Researcher: The target is the DNA-binding protein Tfx from Methanomicrobia.

Target sequence: MAYKSFLTKRQLAVLRLRQAGMTQEEIARRIKTTRANISLIEKRARENVERSKETIREWNSVISPVRITVKKGTDVMTIPELVFAEADKASIHVKCDSIGLITLIKKEKGNSITNRIVDEPFEIDIANSGDVAVL

Starting minibinder sequence: HETRQQQIRWVEGLLDMNAAETRRYWERRRRAGARYTAADRAQEQKFKAYRRRLVRQLRALLA

Structure prediction before any mutation:
């Protein structure tokens, strides 16, 4: 059975329109409601997203014996060596290779990376399964 | 959006990483006194394939 998201259909619709560049006023006009109502819907939607991110973060802490903090100033291209070294200490076989890991990091944290250098710290979790998550 | 120069630097970084990993792989094998195996051949082909793909990408960016 597939689980439903914590985002309501209205919340999801508002988030999609915001991502497409529409203002809250434009959205209110399109769906025939007030700007104040759109503001409330968006606030609740974003709170649901943040709650869900924290739920996943907590779950990862239960199933992932290895957590690596990547500091500001780190050269992204040195991160795979660190990940594999830490996984080896925990006797975990990481499922992806270095290219796959760099691709995942760029996908998840590309906006926090300038010229290969980490601008804002983030965490990497390694599960017992060898799955890697970038937080 | 990344600039063309940012994309070039990224691919160059990947080439550097692949080269460093290749060197570390063989260094570890030499230190262990390990003989050349079929698994070593497979890993060598992966390193070479990654390099070829990255060189192709770099050439396209520099064209």
């Amino acid at each position: 059975m597939a689980y439903k998201s914590f985002l309501t259909k209205r919340q999801l619709a508002v988030l999609r329109l915001r991502q497409a560049g529409m203002t809250q006023e434009e959205i209110a006009r399109r769906i025939k409601t007030t700007r104040a109502n759109i503001s409330l819907i968006e606030k609740r939607a974003r709170e649901n997203v943040e709650r869900s991110k924290e739920t996943i973060r907590e779950w990862n802490s239960v199933i992932s014996p290895v957590r690596i903090t990547v500091k500001k100033g780190t050269d992204v291209m040195t991160i795979p060596e660190l990940v594999f070294a830490e996984a080896d200490k925990a006797s975990i076989h990481v499922k992806c290779d270095s290219i796959g890991l760099i691709t995942l990091i760029k996908k998840e944290k590309g906006n926090s990376i300038t010229n290969r250098i980490v601008d804002e710290p983030f965490e990497i979790d390694i599960a017992n399964s060898g799955d890697v998550a970038v937080l | 959006h990344e600039t063309r120069q940012q994309q070039i630097r990224w691919v160059e970084g990947l080439l550097d990483m692949n080269a460093a990993e290749t060197r570390r792989y063989w260094e570890r094998r030499r230190r262990a006194g390990a003989r050349y195996t079929a698994a070593d051949r497979a890993q060598e082909q992966k390193f070479k394939a990654y390099r070829r793909r990255l060189v192709r990408q770099l050439r396209a960016l520099l064209a």

Modeller: All structures and outcomes here are computed predictions, untested by experiment.

Researcher: Does the E2R, R24G, R53K candidate weaken or strengthen the binder's association with the target?

Modeller: It is predicted to weaken it. Originally, binder E2 and R24 form salt bridges with target K106 and E81, while binder R53 grazes target I99. The candidate has no reliable pose, so loss of those charge pairs is only an inferred cause.

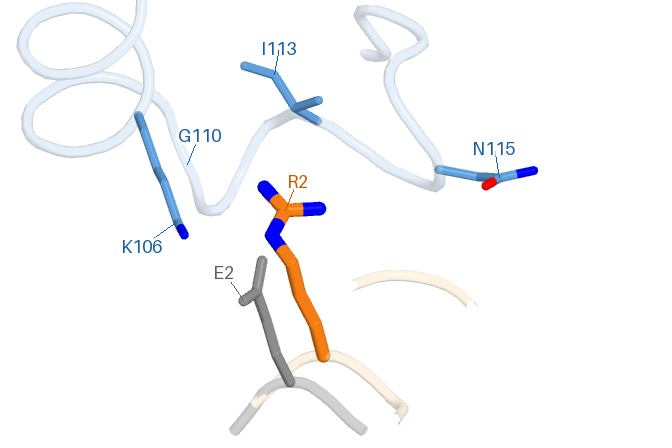
E2R beside target K106 and I113, with the old side chain gray, the new one orange and target residues blue. In every panel, a dashed line is a polar contact in that particular model; some don't hold up in repeat predictions, and the text doesn't count them.

Researcher: Verdict on E2D, W10Q and Y50N?

Modeller: Detrimental, by prediction. Binder W10 lies against target V76, M77, I102, K106 and R116, and binder Y50 against target D97 and I99. The new contacts are uncertain, but smaller polar groups probably cannot cover the same surface as those rings.

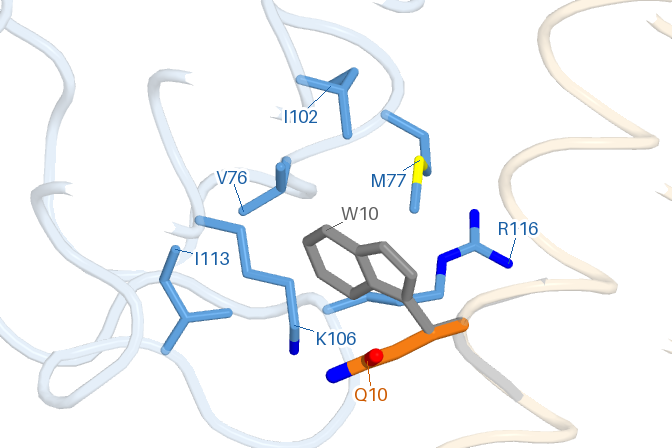
W10Q, overlaid on the earlier pose, with target V76, M77 and I102.

Researcher: Does R24M alone leave the target bound more firmly than the template, our best design so far?

Modeller: No, less firmly in the prediction, and without a dependable pose. Methionine keeps much of arginine's length but lacks its charge, suggesting that the salt bridge to target E81 matters in this template.

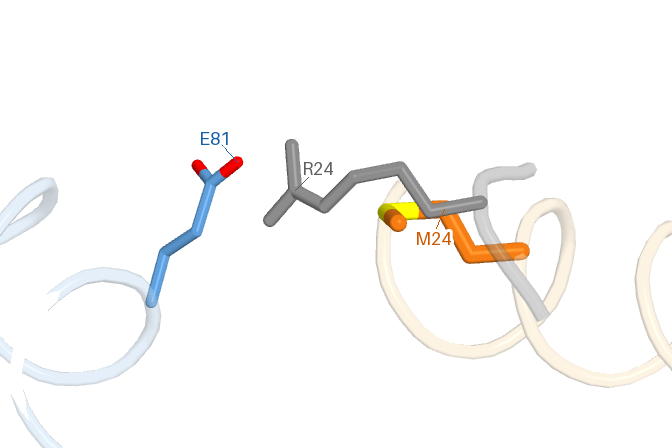
R24M beside target E81.

Researcher: Do W10L, E21Q and Y50H weaken or strengthen the association?

Modeller: They are expected to weaken it. Two aromatic contact residues shrink, and binder E21, which hydrogen-bonds to target S98, loses its charge. The candidate cannot be placed with confidence, and any of the three could be responsible.

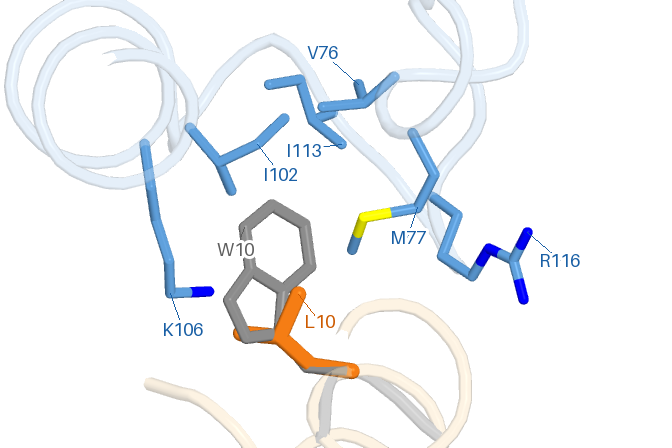
W10L, overlaid on the earlier pose, with target V76, M77 and I102.

Researcher: Verdict on G13Y, L14W and E21Q?

Modeller: Detrimental, as modelled. In the template, binder G13 skims target M77 and R116, and binder L14 rests on target M77 and I102. Two large rings may crowd this patch, though there is no trustworthy pose to confirm it.

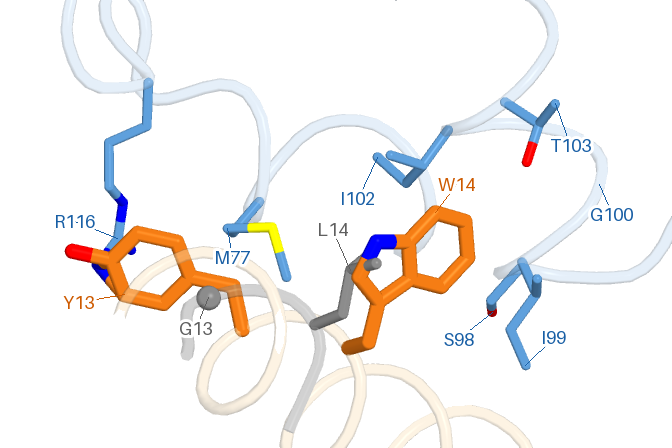
L14W and G13Y near target M77, I102 and R116.

Researcher: Is the target held more firmly with R9N, G13D and M17V?

Modeller: Yes, more firmly by prediction, so this becomes the template. Binder D13 now meets target M77 and forms a salt bridge with R116. Binder V17 keeps target I99 and I102, trading P80 and S98 for M77. Binder N9 loses arginine's faint contacts, while W10 and R24 stop packing against target R116 and E81, respectively. No single substitution can take the credit.

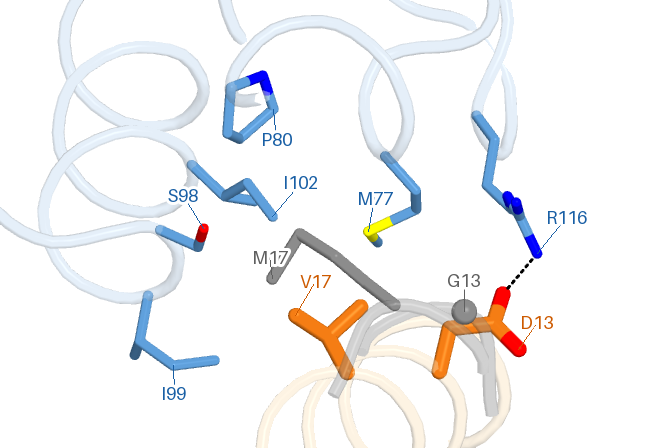
M17V and G13D with target M77, I99, I102 and R116.

Researcher: Do Q6E, V17F and E27R weaken or strengthen the association?

Modeller: They are predicted to do neither, so the template stays. Binder F17 adds target S98 to valine's contacts, but binder E21 stops packing there and D13 leaves target M77, perhaps offsetting the gain. Neither E6 nor R27 on the binder makes a lasting contact.

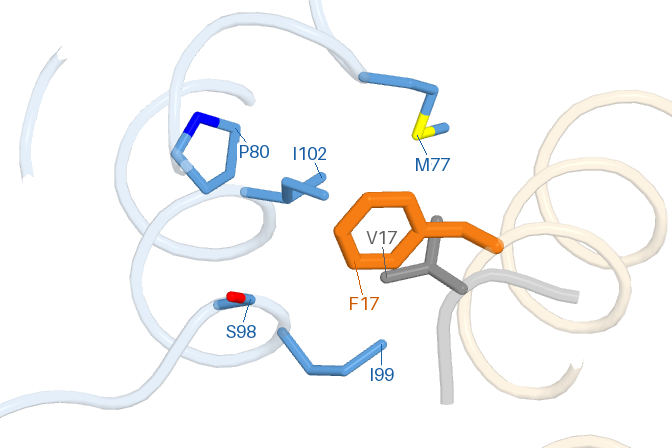
V17F among target M77, S98, I99 and I102.

Researcher: Verdict on L14W with E21S?

Modeller: Strongly detrimental in the prediction, with no reliable placement. Binder L14 fits against target M77, I99 and I102, where tryptophan may be too bulky. Serine may also be too short to keep binder E21's hydrogen bond to target S98.

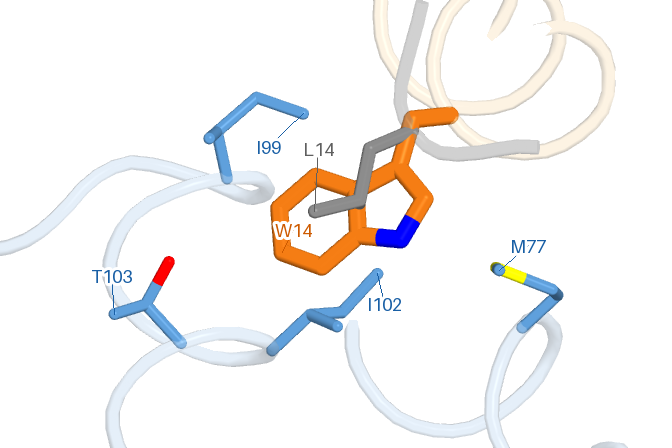
L14W against target M77, I99 and I102.

Researcher: Do R53M and L62Q leave the target bound more firmly?

Modeller: Yes, more firmly as computed, and both enter the template. Binder R53, on the second helix, only brushed target I99, and neither new residue touches the target consistently. Binder W10 regains target R116, but the substituted residues' own contacts don't explain the gain.

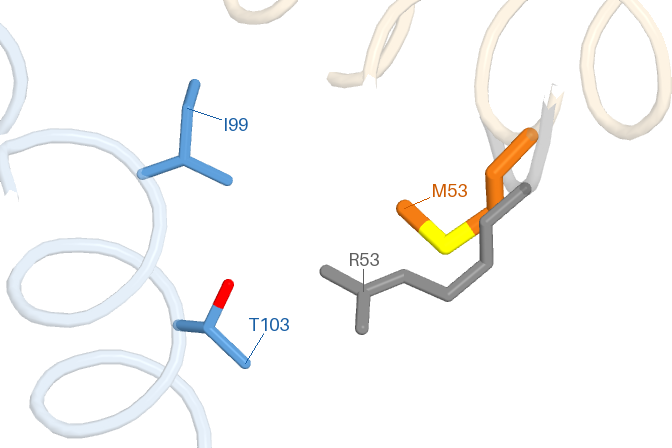
R53M near target I99 and T103.

Researcher: Does N18T weaken or strengthen the association?

Modeller: It weakens the predicted association. Binder N18, on the first helix, sits against target I99, which threonine hardly reaches, and binder D13 and L14 both lose target M77. Threonine's branching near the backbone may shift how this helix settles.

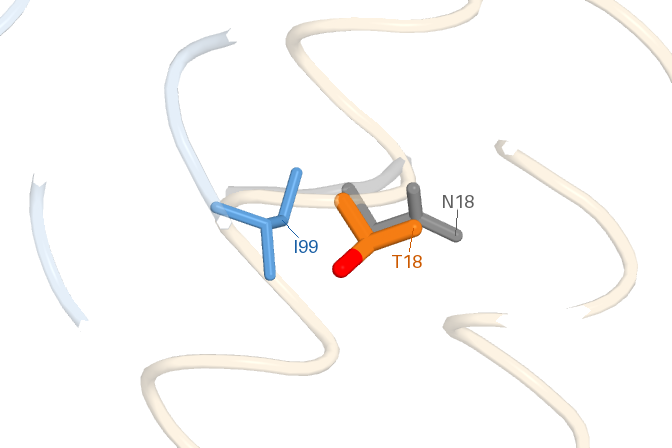
N18T beside target I99.

Researcher: Verdict on Q6S and R24N?

Modeller: Predicted to be detrimental. Binder Q6's hydrogen bond to target N115 fades to a glancing contact, and binder R24's salt bridge to target E81 disappears. Both replacements are shorter, so lost reach is a plausible cause.

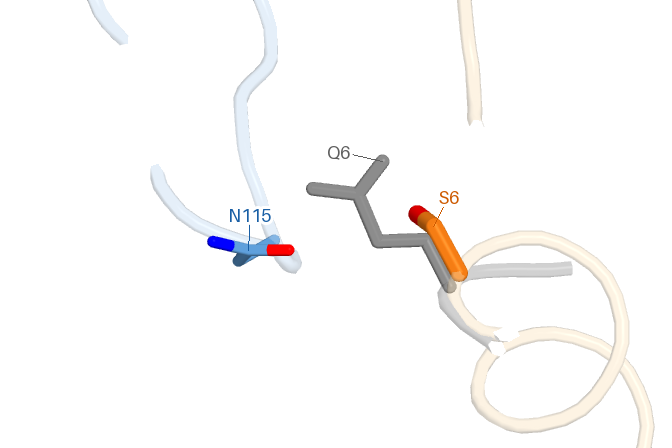
Q6S beside target N115.

Researcher: Does E2W hold the target more firmly than the template does?

Modeller: No, about as firmly in the model, so it isn't kept. This binder loop position exchanges its salt bridge to target K106 for packing against K106 and I113 and a hydrogen bond to the G110 backbone. Binder Q6 loses its hydrogen bond to target N115, and binder W10 leaves target R116. The changes seem to cancel.

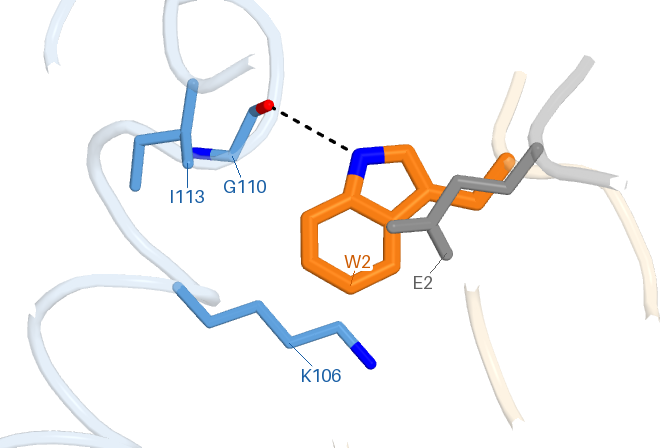
E2W with target K106, G110 and I113.

Researcher: Does D13G weaken or strengthen the association?

Modeller: It strengthens the modelled association and joins the template. The salt bridge from position 13 to target R116 goes, as does packing of binder V17 and N18 against target I99. However, binder N9 now hydrogen-bonds to target N115 and makes a backbone hydrogen bond with R116, while binder Q6 switches from hydrogen bonding to packing at N115. Glycine may let the helix settle closer to that target loop, which suggests G13D wasn't what helped earlier.

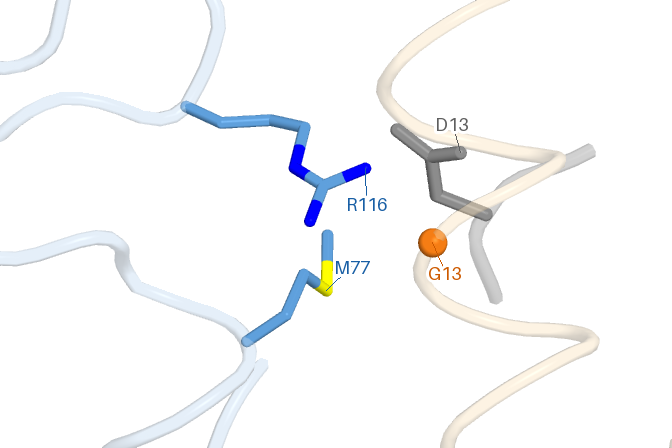
D13G beside target M77 and R116.

Researcher: Verdict on G13D with Y50T?

Modeller: Detrimental, by prediction. Aspartate restores the salt bridge to target R116, but binder N9's hydrogen bonds vanish. On the binder's second helix, T50 keeps target I99 but loses tyrosine's packing and hydrogen bond with target D97. Aspartate alone already fares worse than glycine, so threonine's share is unclear.

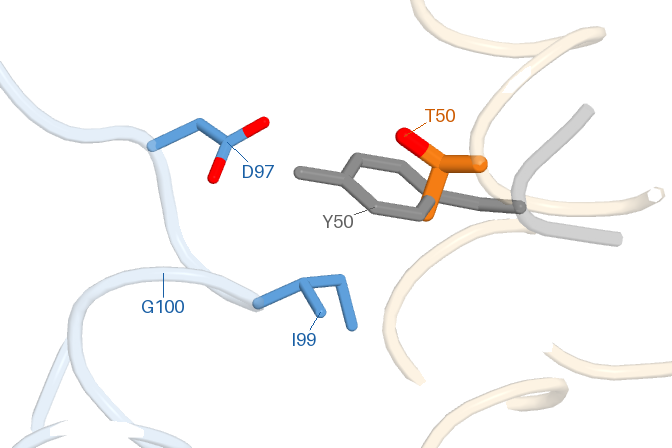
Y50T with target D97 and I99.

Researcher: Is the target bound more firmly with V17F and Y50T?

Modeller: No, far less firmly, as predicted. Binder F17 gains target S98 and I99, but binder T50 misses target D97, and binder Q6 and N9 lose their hold on the target's N115 and R116 loop. V17F appeared in a neutral candidate earlier, so the cost may lie in Y50T, the combination or the changed template.

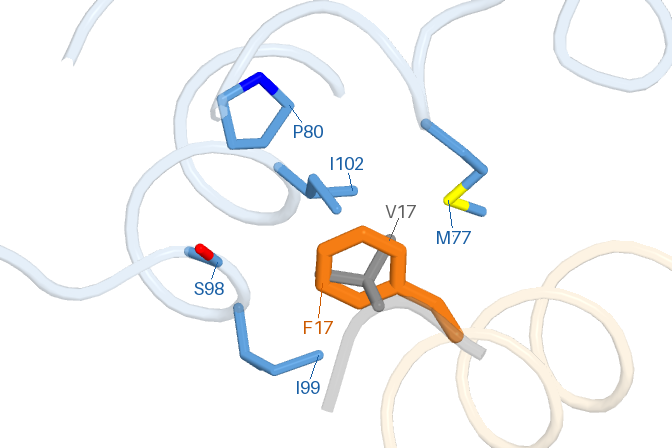
V17F with target M77, S98, I99 and I102.

Researcher: Do Q6S, R24M and K46G weaken or strengthen the association?

Modeller: They are predicted to weaken it greatly. Binder S6 still meets target N115 and adds a hydrogen bond to its backbone, and binder R24 was by now only grazing target E81. I suspect the loss of binder K46's salt bridge to target D97, and glycine may also loosen the second helix, though K46G isn't isolated. Binder L14 also leaves target I99, and binder E21 loses part of its grip on target S98.

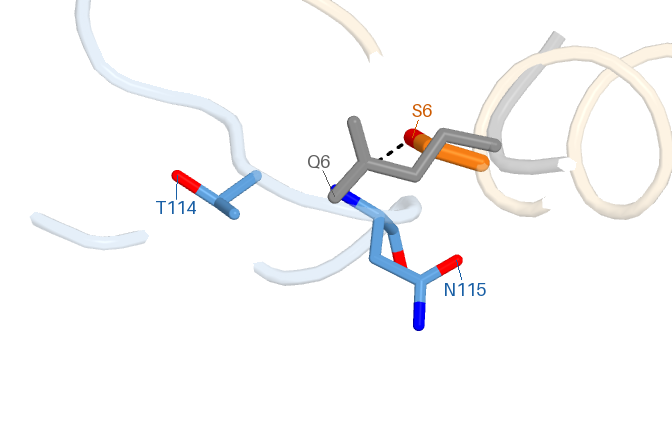
Q6S near target T114 and N115.

Researcher: Verdict on G13L?

Modeller: Strongly detrimental in the prediction, leaving no credible pose. Binder G13 lies just off target M77 and R116. Leucine probably crowds that gap without the compensating salt bridge that aspartate offers.

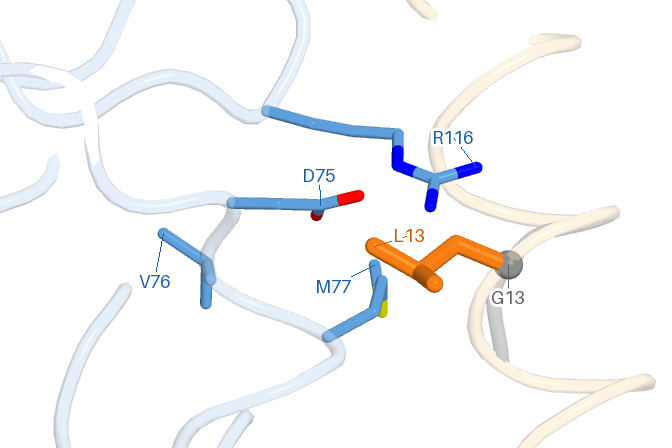
G13L, overlaid on the earlier pose, with target V76, M77 and R116.

Researcher: Which design is best overall?

Modeller: The one carrying R9N, M17V, R53M and L62Q, with position 13 back at glycine. It is predicted to be far better than the start, and its modelled interface is confident.

Final sequence: HETRQQQINWVEGLLDVNAAETRRYWERRRRAGARYTAADRAQEQKFKAYRRMLVRQLRALQA

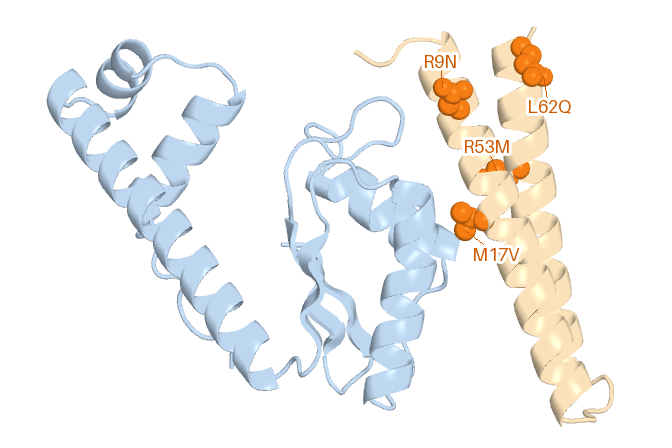
The final complex, with the target pale blue, the binder pale orange and side chains that differ from the start as orange spheres.

Researcher: What does this target want from a binder?

Modeller: The predictions favor a hydrophobic face on the first helix over target M77 and I102: a large aromatic at W10 and moderate aliphatic side chains at L14 and V17, with glycine at 13. Around it they favor polar partners, with binder Q6 and N9 at the target's N115 and R116 loop and binder E21 at target S98. From the binder's second helix, positive K46 and the ring and hydroxyl of Y50 engage target D97. Binder E2 pairs with target K106, although tryptophan does about as well.

Single substitutions argue against leucine or aspartate at 13 and, in earlier templates, threonine at 18 or methionine at 24. Less certainly, because the substitutions came in groups, the predictions disfavor shrinking binder W10 or Y50, enlarging L14, and replacing E21 or K46.